# Substitutions in a nanobody designed against an Arabidopsis Gnk2-homologous domain

Target sequence: YLHHKCSNTQGKYKQGSAFEKNLNLVLSTITSIGNFRDGFRYTEEGEDPNNVFVMFQCRGDSYWSKCPPCISTAVSGLRRRCPRNKGAIIWYDQCLLKISSVAS

Starting nanobody (VHH) sequence: DVQLVESGGGLVQPGGSLRLSCAASGFTSRNYAMSWFRQAPGKEREFIGAISGRRLITYYAVSEKGRFTISRDNSKNTLYLQMNSLRPEDTAVYYCAAGRILSRRMTEEDFDYWGQGTLVTVSS

Structure prediction before any mutation:
Amino acid sequence: YLHHKCSNTQGKYKQGSAFEKNLNLVLSTITSIGNFRDGFRYTEEGEDPNNVFVMFQCRGDSYWSKCPPCISTAVSGLRRRCPRNKGAIIWYDQCLLKISSVAS
Amino acid sequence: DVQLVESGGGLVQPGGSLRLSCAASGFTSRNYAMSWFRQAPGKEREFIGAISGRRLITYYAVSEKGRFTISRDNSKNTLYLQMNSLRPEDTAVYYCAAGRILSRRMTEEDFDYWGQGTLVTVSS
């Protein structure tokens, strides 16, 4: 663990909301096996105003062996450190994970 | 019901241009990443590039030299490939594909849905 930021401007979601369902879906998708060839993954789910965007970046030297454990750790860490936030980013030695409600 | 239907292929002379379209139906989400691949006779399917759903983040194969442009119109649920300065070696069947995850290095395994292809022939 290195650092995290919870977005104050994107707000929070309620338990059981459409946003939470979409977030759980994208976090499940981003942790799925088999897509760590270059250490970068992006996925999204939902429709406005309940969109969720997820980006994961592994370090280049760790994408084969350390990337899968790091994404699992990052998902858990993000949920603990930024509970119910619609936007957040968390950094670990081996990777980062970002969630957002803003498509930009 | 998910269907991807490519169109716009045909015979073109070297140096010419073509615009391929891929009409998507049967999935309700503009959140799918979409991609173009091609397969020349006797060769493996080759990744051309991919584009994300809503953010329109685009990645191209390293070998691509800026002659091809990927775009999409989410209001029409349609993916496009603009091909310029066509060469005989661009002769191939061109495929549209859709999947949940975008990455910088994509292969056939990354995509859940595929079209049947459209033939592009570049010959004098």

The target was a Gnk2-homologous domain of cysteine-rich repeat secretory protein 43 from Arabidopsis thaliana. The site centred on a target strand running from Phe40 to Glu45, which offered two aromatic rings, two acidic side chains and backbone groups available for hydrogen bonding. The target loop bearing Arg37 and Asp38 lay just before it. The binder's CDR3 ran along this loop and strand, CDR2 gathered around target Tyr42, and CDR1 reached the acidic end.

None of these nanobodies was made or assayed, so all structures and outcomes are computed predictions. Residues are numbered sequentially along each chain, without an antibody numbering scheme. Each round altered the parent sequence, meaning the best binder design up to that point, and was compared with it.

## Round 1: tryptophan in place of Asp110

Asp110 in the binder's CDR3 formed a salt bridge with target Arg37. Replacing it with tryptophan was predicted to be harmful, and the parent sequence was kept. The indole lay against target Ile33 and Arg41, but the salt bridge was gone, as was the backbone hydrogen bond from binder Arg104 to target Asp38. The bulky ring may have disturbed the seating of CDR3.

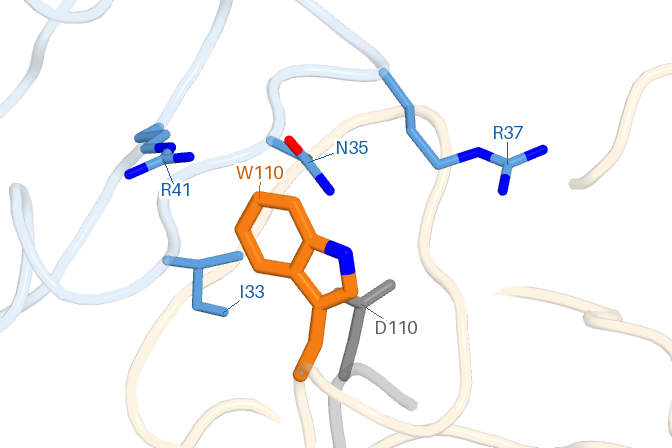
Tryptophan (orange) in place of binder Asp110 (gray), with target Ile33, Asn35, Arg37 and Arg41 in blue. The close-ups each come from a single predicted structure, whose polar contacts are dashed; the text counts only contacts that most of the models share.

## Round 2: methionine in place of Leu102 and glutamate in place of Arg105

Binder Leu102 rested on target Tyr42 and shared a backbone hydrogen bond with it. Binder Arg105 touched target Asp38, and its backbone bonded to target Arg37 and Asp38. Together, the substitutions were predicted to be harmless but brought no gain, and neither was retained. Methionine reproduced the leucine contacts, while glutamate kept only the bond to target Asp38. Reliance on backbone atoms may explain this tolerance.

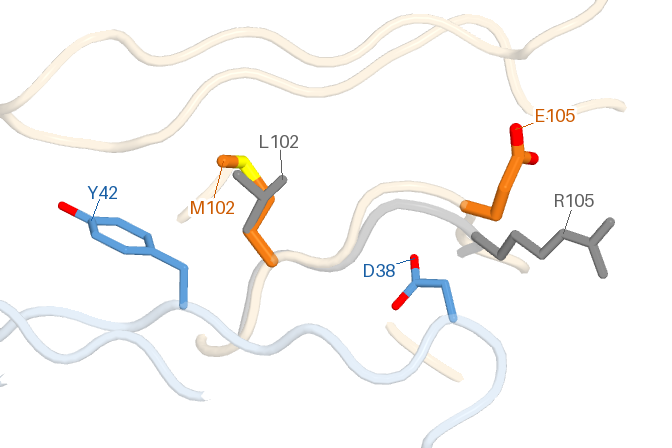
Methionine in place of binder Leu102 and glutamate in place of Arg105, with target Asp38 and Tyr42.

## Round 3: leucine in place of Ile57 and glutamate in place of Arg105

Ile57 in CDR2 leaned on target Tyr42, and binder Arg105 met target Arg37 and Asp38 as before. The double variant was more likely to bind, by the model, and became the parent sequence. Leucine stayed on target Tyr42, glutamate held both backbone bonds, and binder Ser103 gained a hydrogen bond to the backbone of target Phe40. Leucine's branching may have suited the ring, or the negative charge may have suited target Arg37, but neither substitution was tried alone.

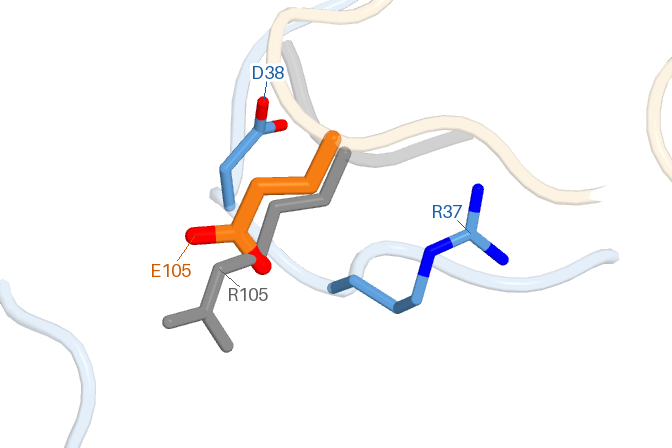
Glutamate in place of binder Arg105, with target Arg37 and Asp38.

## Round 4: leucine in place of Gly53

Gly53 in CDR2 only grazed target Glu44. With leucine there, the model rated the design less likely to bind, so glycine stayed. Leucine pressed against target Glu44 and bonded to it through the backbone, but the binding pose moved. Binder Arg30 gained a salt bridge with target Glu45, while binder Ser52 and Tyr59 left target Tyr42 and Phe40, respectively. There was probably too little room for a large side chain.

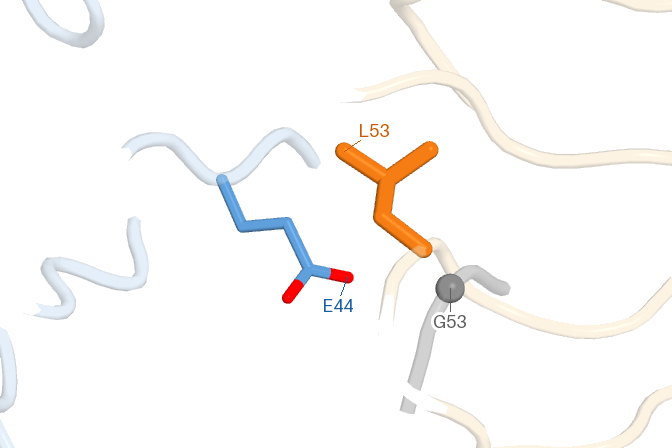
Leucine in place of binder Gly53, with target Glu44.

## Round 5: proline in place of Arg104

Arg104 in CDR3 lay across target Asp38 and Phe40, hydrogen-bonded to target Gln57, and made a backbone bond to target Asp38. Proline was predicted to be severely harmful and was discarded. The binder could no longer be placed reliably, so no new contacts could be assigned. Proline lacks both arginine's reach and a backbone amide hydrogen, and it restricts loop shape; any of these could have contributed.

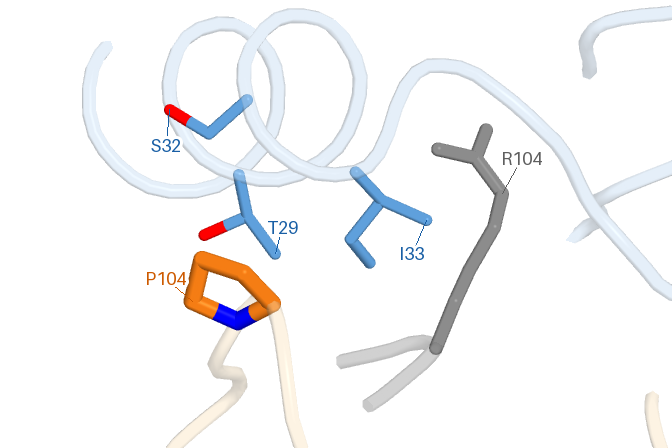
Proline in place of binder Arg104, with the parent binder laid onto the new pose and target Thr29, Ser32 and Ile33 drawn.

## Round 6: tryptophan in place of Leu102

Leu102 in CDR3 engaged target Tyr42 through packing and a bond between the two backbones. Tryptophan made binding less likely, by the model, and was not adopted. It preserved these contacts and also reached target Phe40, but binder Leu57 lost target Tyr42 and binder Tyr59 lost target Phe40. Since flexible methionine had been tolerated in round 2, the broad, rigid indole probably crowded its neighbours off the aromatic patch.

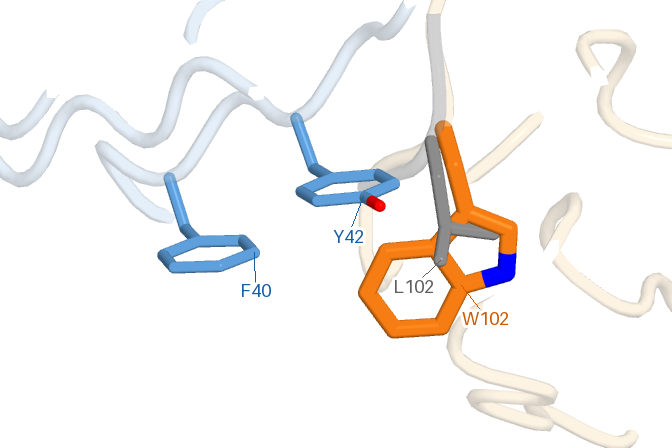
Tryptophan in place of binder Leu102, with target Phe40 and Tyr42.

## Round 7: valine in place of Leu57 and glutamine in place of Met106

Binder Leu57 sat against target Tyr42, whereas Met106 in CDR3 had only marginal contact with target Arg37. The model found the variant far less likely to bind, and both substitutions were dropped. Valine made no lasting target contact, glutamine remained peripheral, and binder Ser52 and Tyr59 lost their aromatic partners. Valine may have been too short, or methionine may have supported the loop internally; the two effects could not be separated.

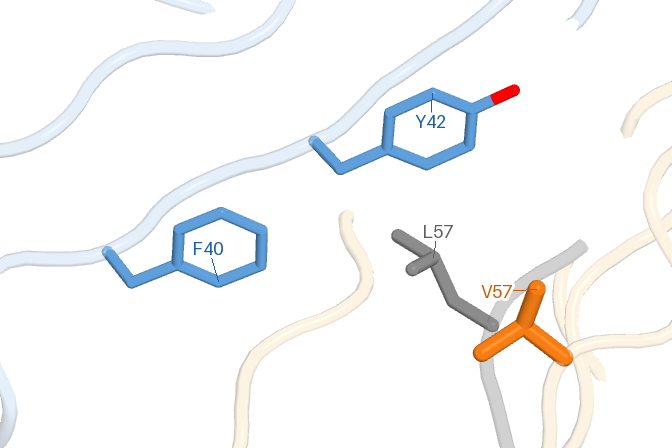
Valine in place of binder Leu57, with target Phe40 and Tyr42.

## Round 8: glycine in place of Leu56 and tyrosine in place of Glu105

Leu56 in CDR2 had no consistent target partner, and the backbone of binder Glu105 bonded to target Arg37 and Asp38. The predicted effect of the pair was neutral, leaving the parent sequence unchanged. Glycine also stayed clear of the target. Tyrosine kept both bonds and added packing against target Arg37, without evident net benefit.

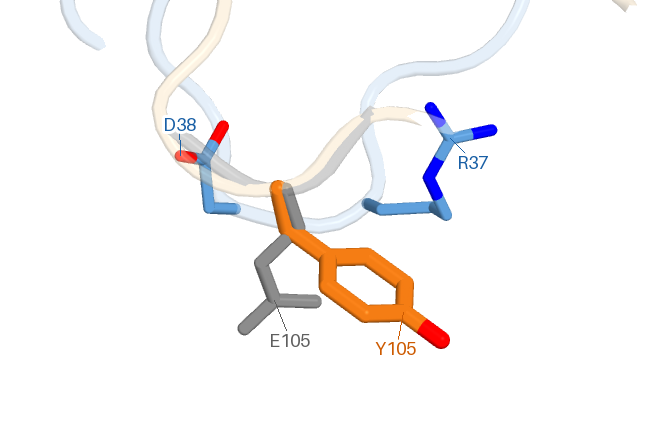
Tyrosine in place of binder Glu105, with target Arg37 and Asp38.

## Round 9: phenylalanine in place of Leu57

Binder Leu57 contacted target Tyr42 alone. Phenylalanine was predicted to be harmless, though no better, and leucine remained. The ring spanned target Phe40 and Tyr42, while hydrogen bonds from binder Arg54 to target Glu44 and from binder Ser103 to target Phe40 disappeared. The extra packing may have roughly balanced these losses.

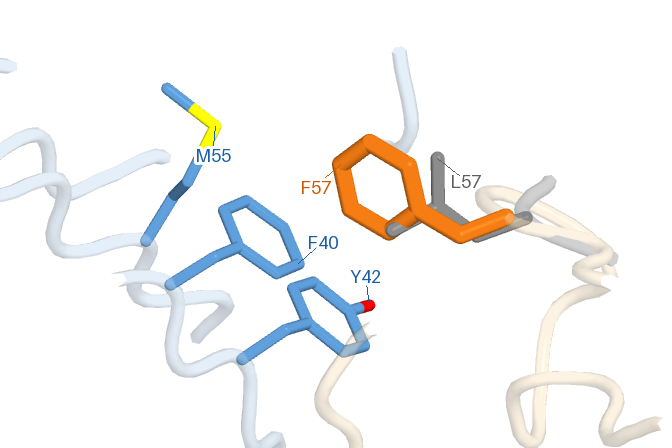
Phenylalanine in place of binder Leu57, with target Phe40, Tyr42 and Met55.

## Round 10: valine in place of Arg54 and leucine in place of Tyr59

In the parent's CDR2, Arg54 touched target Phe53 and made a backbone bond to target Glu44, and Tyr59 rested on target Phe40. By the model, the variant was about as likely to bind, and it was not carried forward. Valine kept both arginine contacts and added packing against target Glu44, while leucine still reached target Phe40. Smaller nonpolar side chains apparently sufficed for these roles.

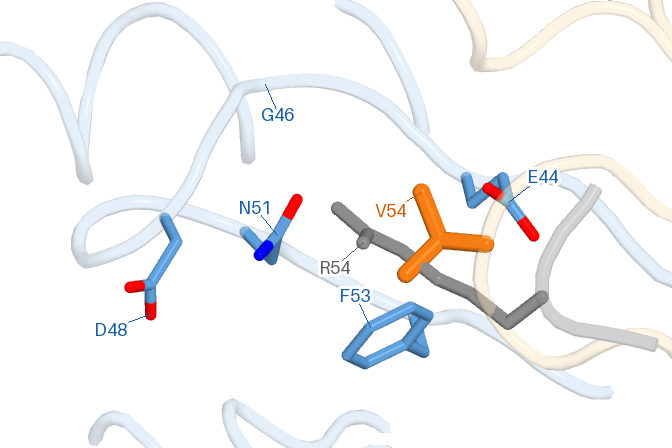
Valine in place of binder Arg54, with target Glu44, Gly46, Asn51 and Phe53.

## Round 11: tyrosine in place of Arg54

Binder Arg54, which contacted target Glu44 and Phe53, was next replaced alone. Tyrosine made little predicted difference and was not kept. Its ring settled against target Asn51 and Phe53, and the backbone bond to target Glu44 persisted. That bond may have mattered more than the side chain's charge.

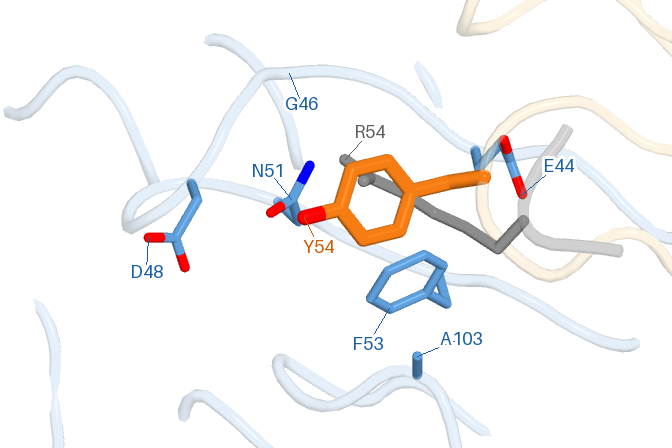
Tyrosine in place of binder Arg54, with target Glu44, Asn51 and Phe53.

## Round 12: tyrosine in place of Glu105

Binder Glu105, whose backbone bonded to target Arg37 and Asp38, was replaced this time with binder Leu56 intact. The substitution was predicted to be probably harmful, and glutamate was retained. Tyrosine lay against both target residues, but its backbone now bonded to target Asn35 and Arg37. Binder Arg100 also lost its bond to the backbone of target Glu44. The ring may have nudged CDR3, although the contacts did not explain the difference from round 8.

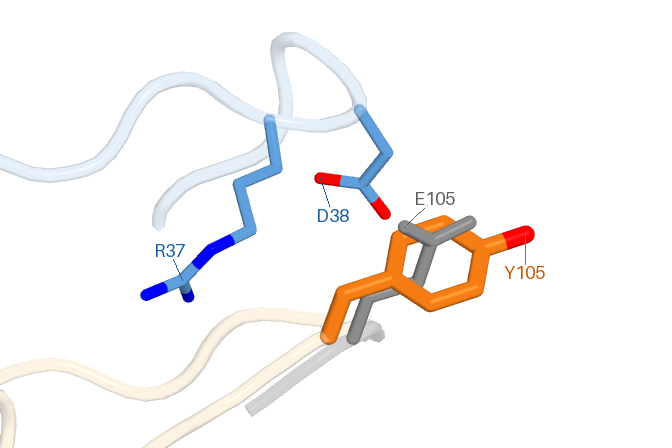
Tyrosine in place of binder Glu105, beside target Arg37 and Asp38.

## Round 13: tyrosine in place of Ile101

Ile101 in CDR3 fitted against target Thr29, on a helix, and target Arg41, on the strand. The tyrosine variant was less likely to bind, by the model, and was set aside. Tyrosine touched the same two residues, but neighbouring binder Arg100 lost its salt bridge with target Glu45 and its bond to the backbone of target Glu44. Accommodating the larger ring plausibly displaced that arginine.

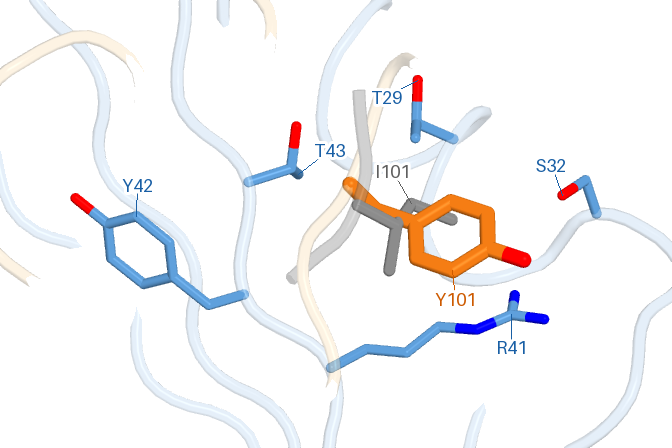
Tyrosine in place of binder Ile101, with target Thr29, Ser32 and Arg41.

## Round 14: alanine in place of Phe111

Phe111, late in CDR3, made no sustained contact with the target. Alanine was predicted to be helpful and entered the parent sequence. It made no regular contact either, and several interactions lapsed, including the salt bridge between binder Asp110 and target Arg37. The contacts did not account for the gain, though removing the ring may have let CDR3 settle differently.

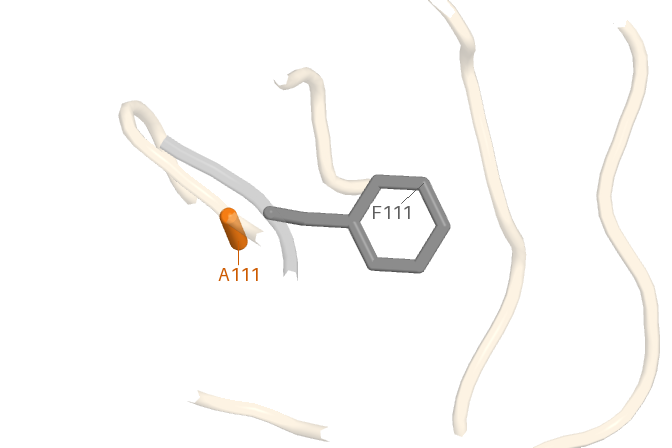
Alanine in place of binder Phe111, with no target residue close enough to be drawn.

## Round 15: leucine in place of Thr28

Thr28 in CDR1 had no stable partner on the target. With leucine, the design was more likely to bind, by the model, and this substitution was carried forward. Leucine likewise remained off the interface, and no contacts changed elsewhere, which left the improvement unexplained.

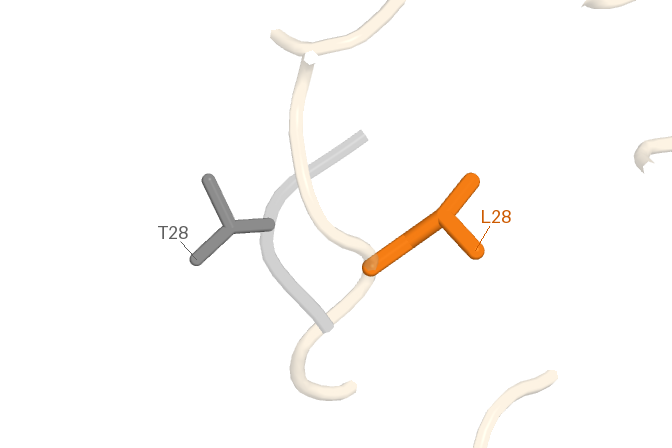
Leucine in place of binder Thr28, with no target residue near enough to show.

## Round 16: tyrosine in place of Arg54 and methionine in place of Leu56

Binder Arg54 now packed against target Glu44 and bonded to it through the backbone, hydrogen-bonded to the backbone of target Gly46, and formed a salt bridge with target Glu47. Binder Leu56 still lacked a partner. The pair was predicted to be harmless, without advantage, and was not adopted. Tyrosine kept the bond to target Glu44 and lay against target Glu44, Glu47 and Phe53, while methionine stayed unengaged. Packing may have compensated for the lost polar contacts.

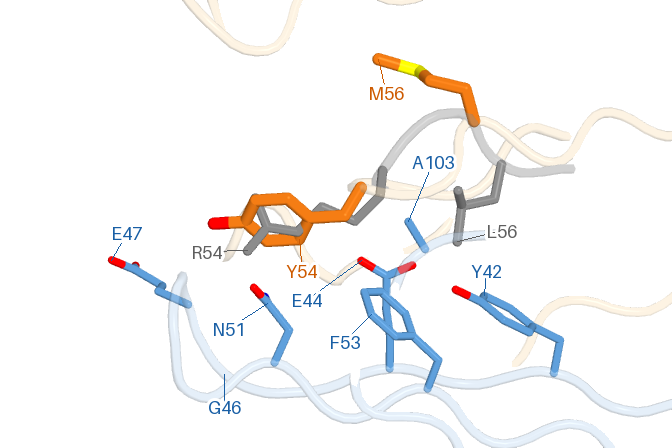
Tyrosine in place of binder Arg54 and methionine in place of Leu56, with target Glu44, Gly46, Glu47 and Phe53.

## Round 17: threonine in place of Arg54

Binder Arg54 again began in contact with target Glu44, Gly46 and Glu47. Threonine left the modelled likelihood of binding about the same, and arginine stayed. The shorter residue engaged only target Glu44, through packing, the backbone bond and an additional hydrogen bond. The salt bridge thus appeared dispensable, as solvent-exposed ion pairs often are.

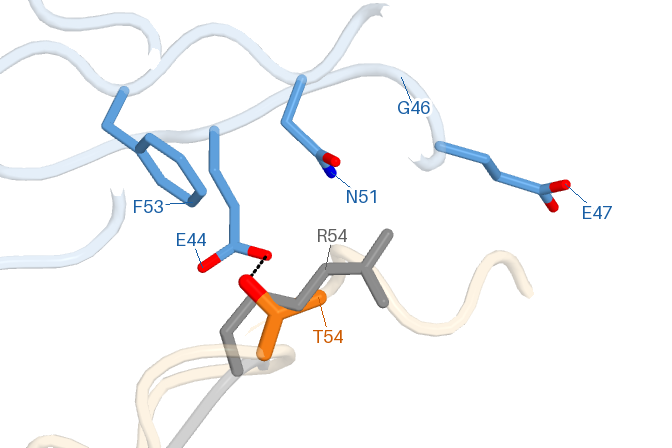
Threonine in place of binder Arg54, with target Glu44, Gly46 and Glu47.

## Round 18: threonine in place of Ser52

Ser52 in CDR2 lay against target Tyr42. Threonine was predicted to be very harmful, and serine was retained. The new residue still touched the ring, but binder Leu57 and Leu102 both lost their packing against it. One added methyl group was probably enough to disrupt a close fit shared by CDR2 and CDR3.

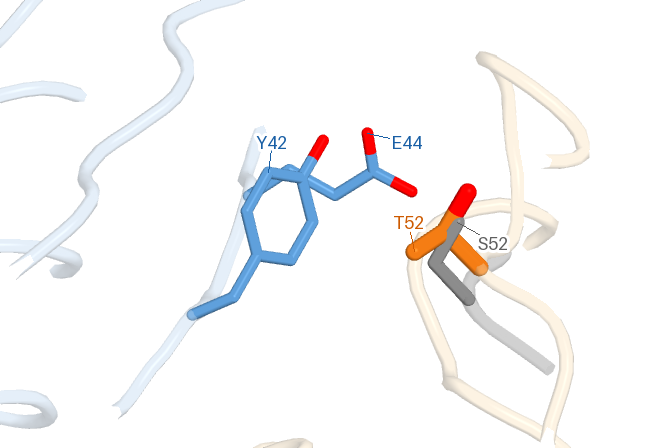
Threonine in place of binder Ser52, with target Tyr42 and Glu44.

## The resulting design and the target's preferences

The best design came from round 15. It carried leucine in place of Thr28, leucine in place of Ile57, glutamate in place of Arg105 and alanine in place of Phe111. By the model, it was far more likely to bind than the starting nanobody, and its interface was predicted with confidence. Contacts absent at the start included a salt bridge from binder Arg30 to target Glu47 and hydrogen bonds from binder Glu105, Glu109 and Asp110 to target Asn35.

Final sequence: DVQLVESGGGLVQPGGSLRLSCAASGFLSRNYAMSWFRQAPGKEREFIGAISGRRLLTYYAVSEKGRFTISRDNSKNTLYLQMNSLRPEDTAVYYCAAGRILSREMTEEDADYWGQGTLVTVSS

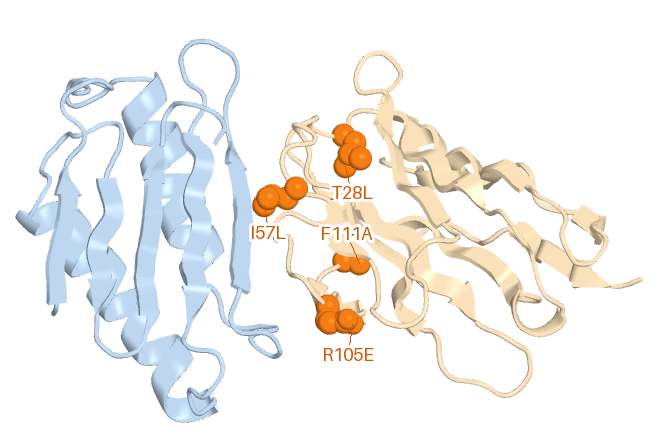
The whole final complex, with the target pale blue, the binder pale orange and the side chains that differ from the start as orange spheres.

The predictions chiefly favored an undisturbed fit around target Phe40 and Tyr42. On the binder, this meant a small serine at 52, glycine at 53, leucine or phenylalanine at 57, tyrosine or leucine at 59, and leucine or methionine at 102. Along CDR3, they favored keeping Arg100 opposite target Glu45, the compact Ile101 against target Thr29 and Arg41, and Arg104 reaching target Asp38, Phe40 and Gln57.

Binder position 54 accepted varied side chains, all of which preserved the backbone bond to target Glu44. Position 105 also worked mainly through its backbone, with glutamate probably preferable to tyrosine. Away from direct contact, the predictions favored binder Leu28 and Ala111.

They disfavored added bulk at binder positions 52 and 53, large aromatic rings at 101, 102 and 110, proline at 104, and valine at 57 combined with glutamine at 106. New contacts were generally a poor trade in the model when they cost the binder its existing packing against the target's two central aromatic rings.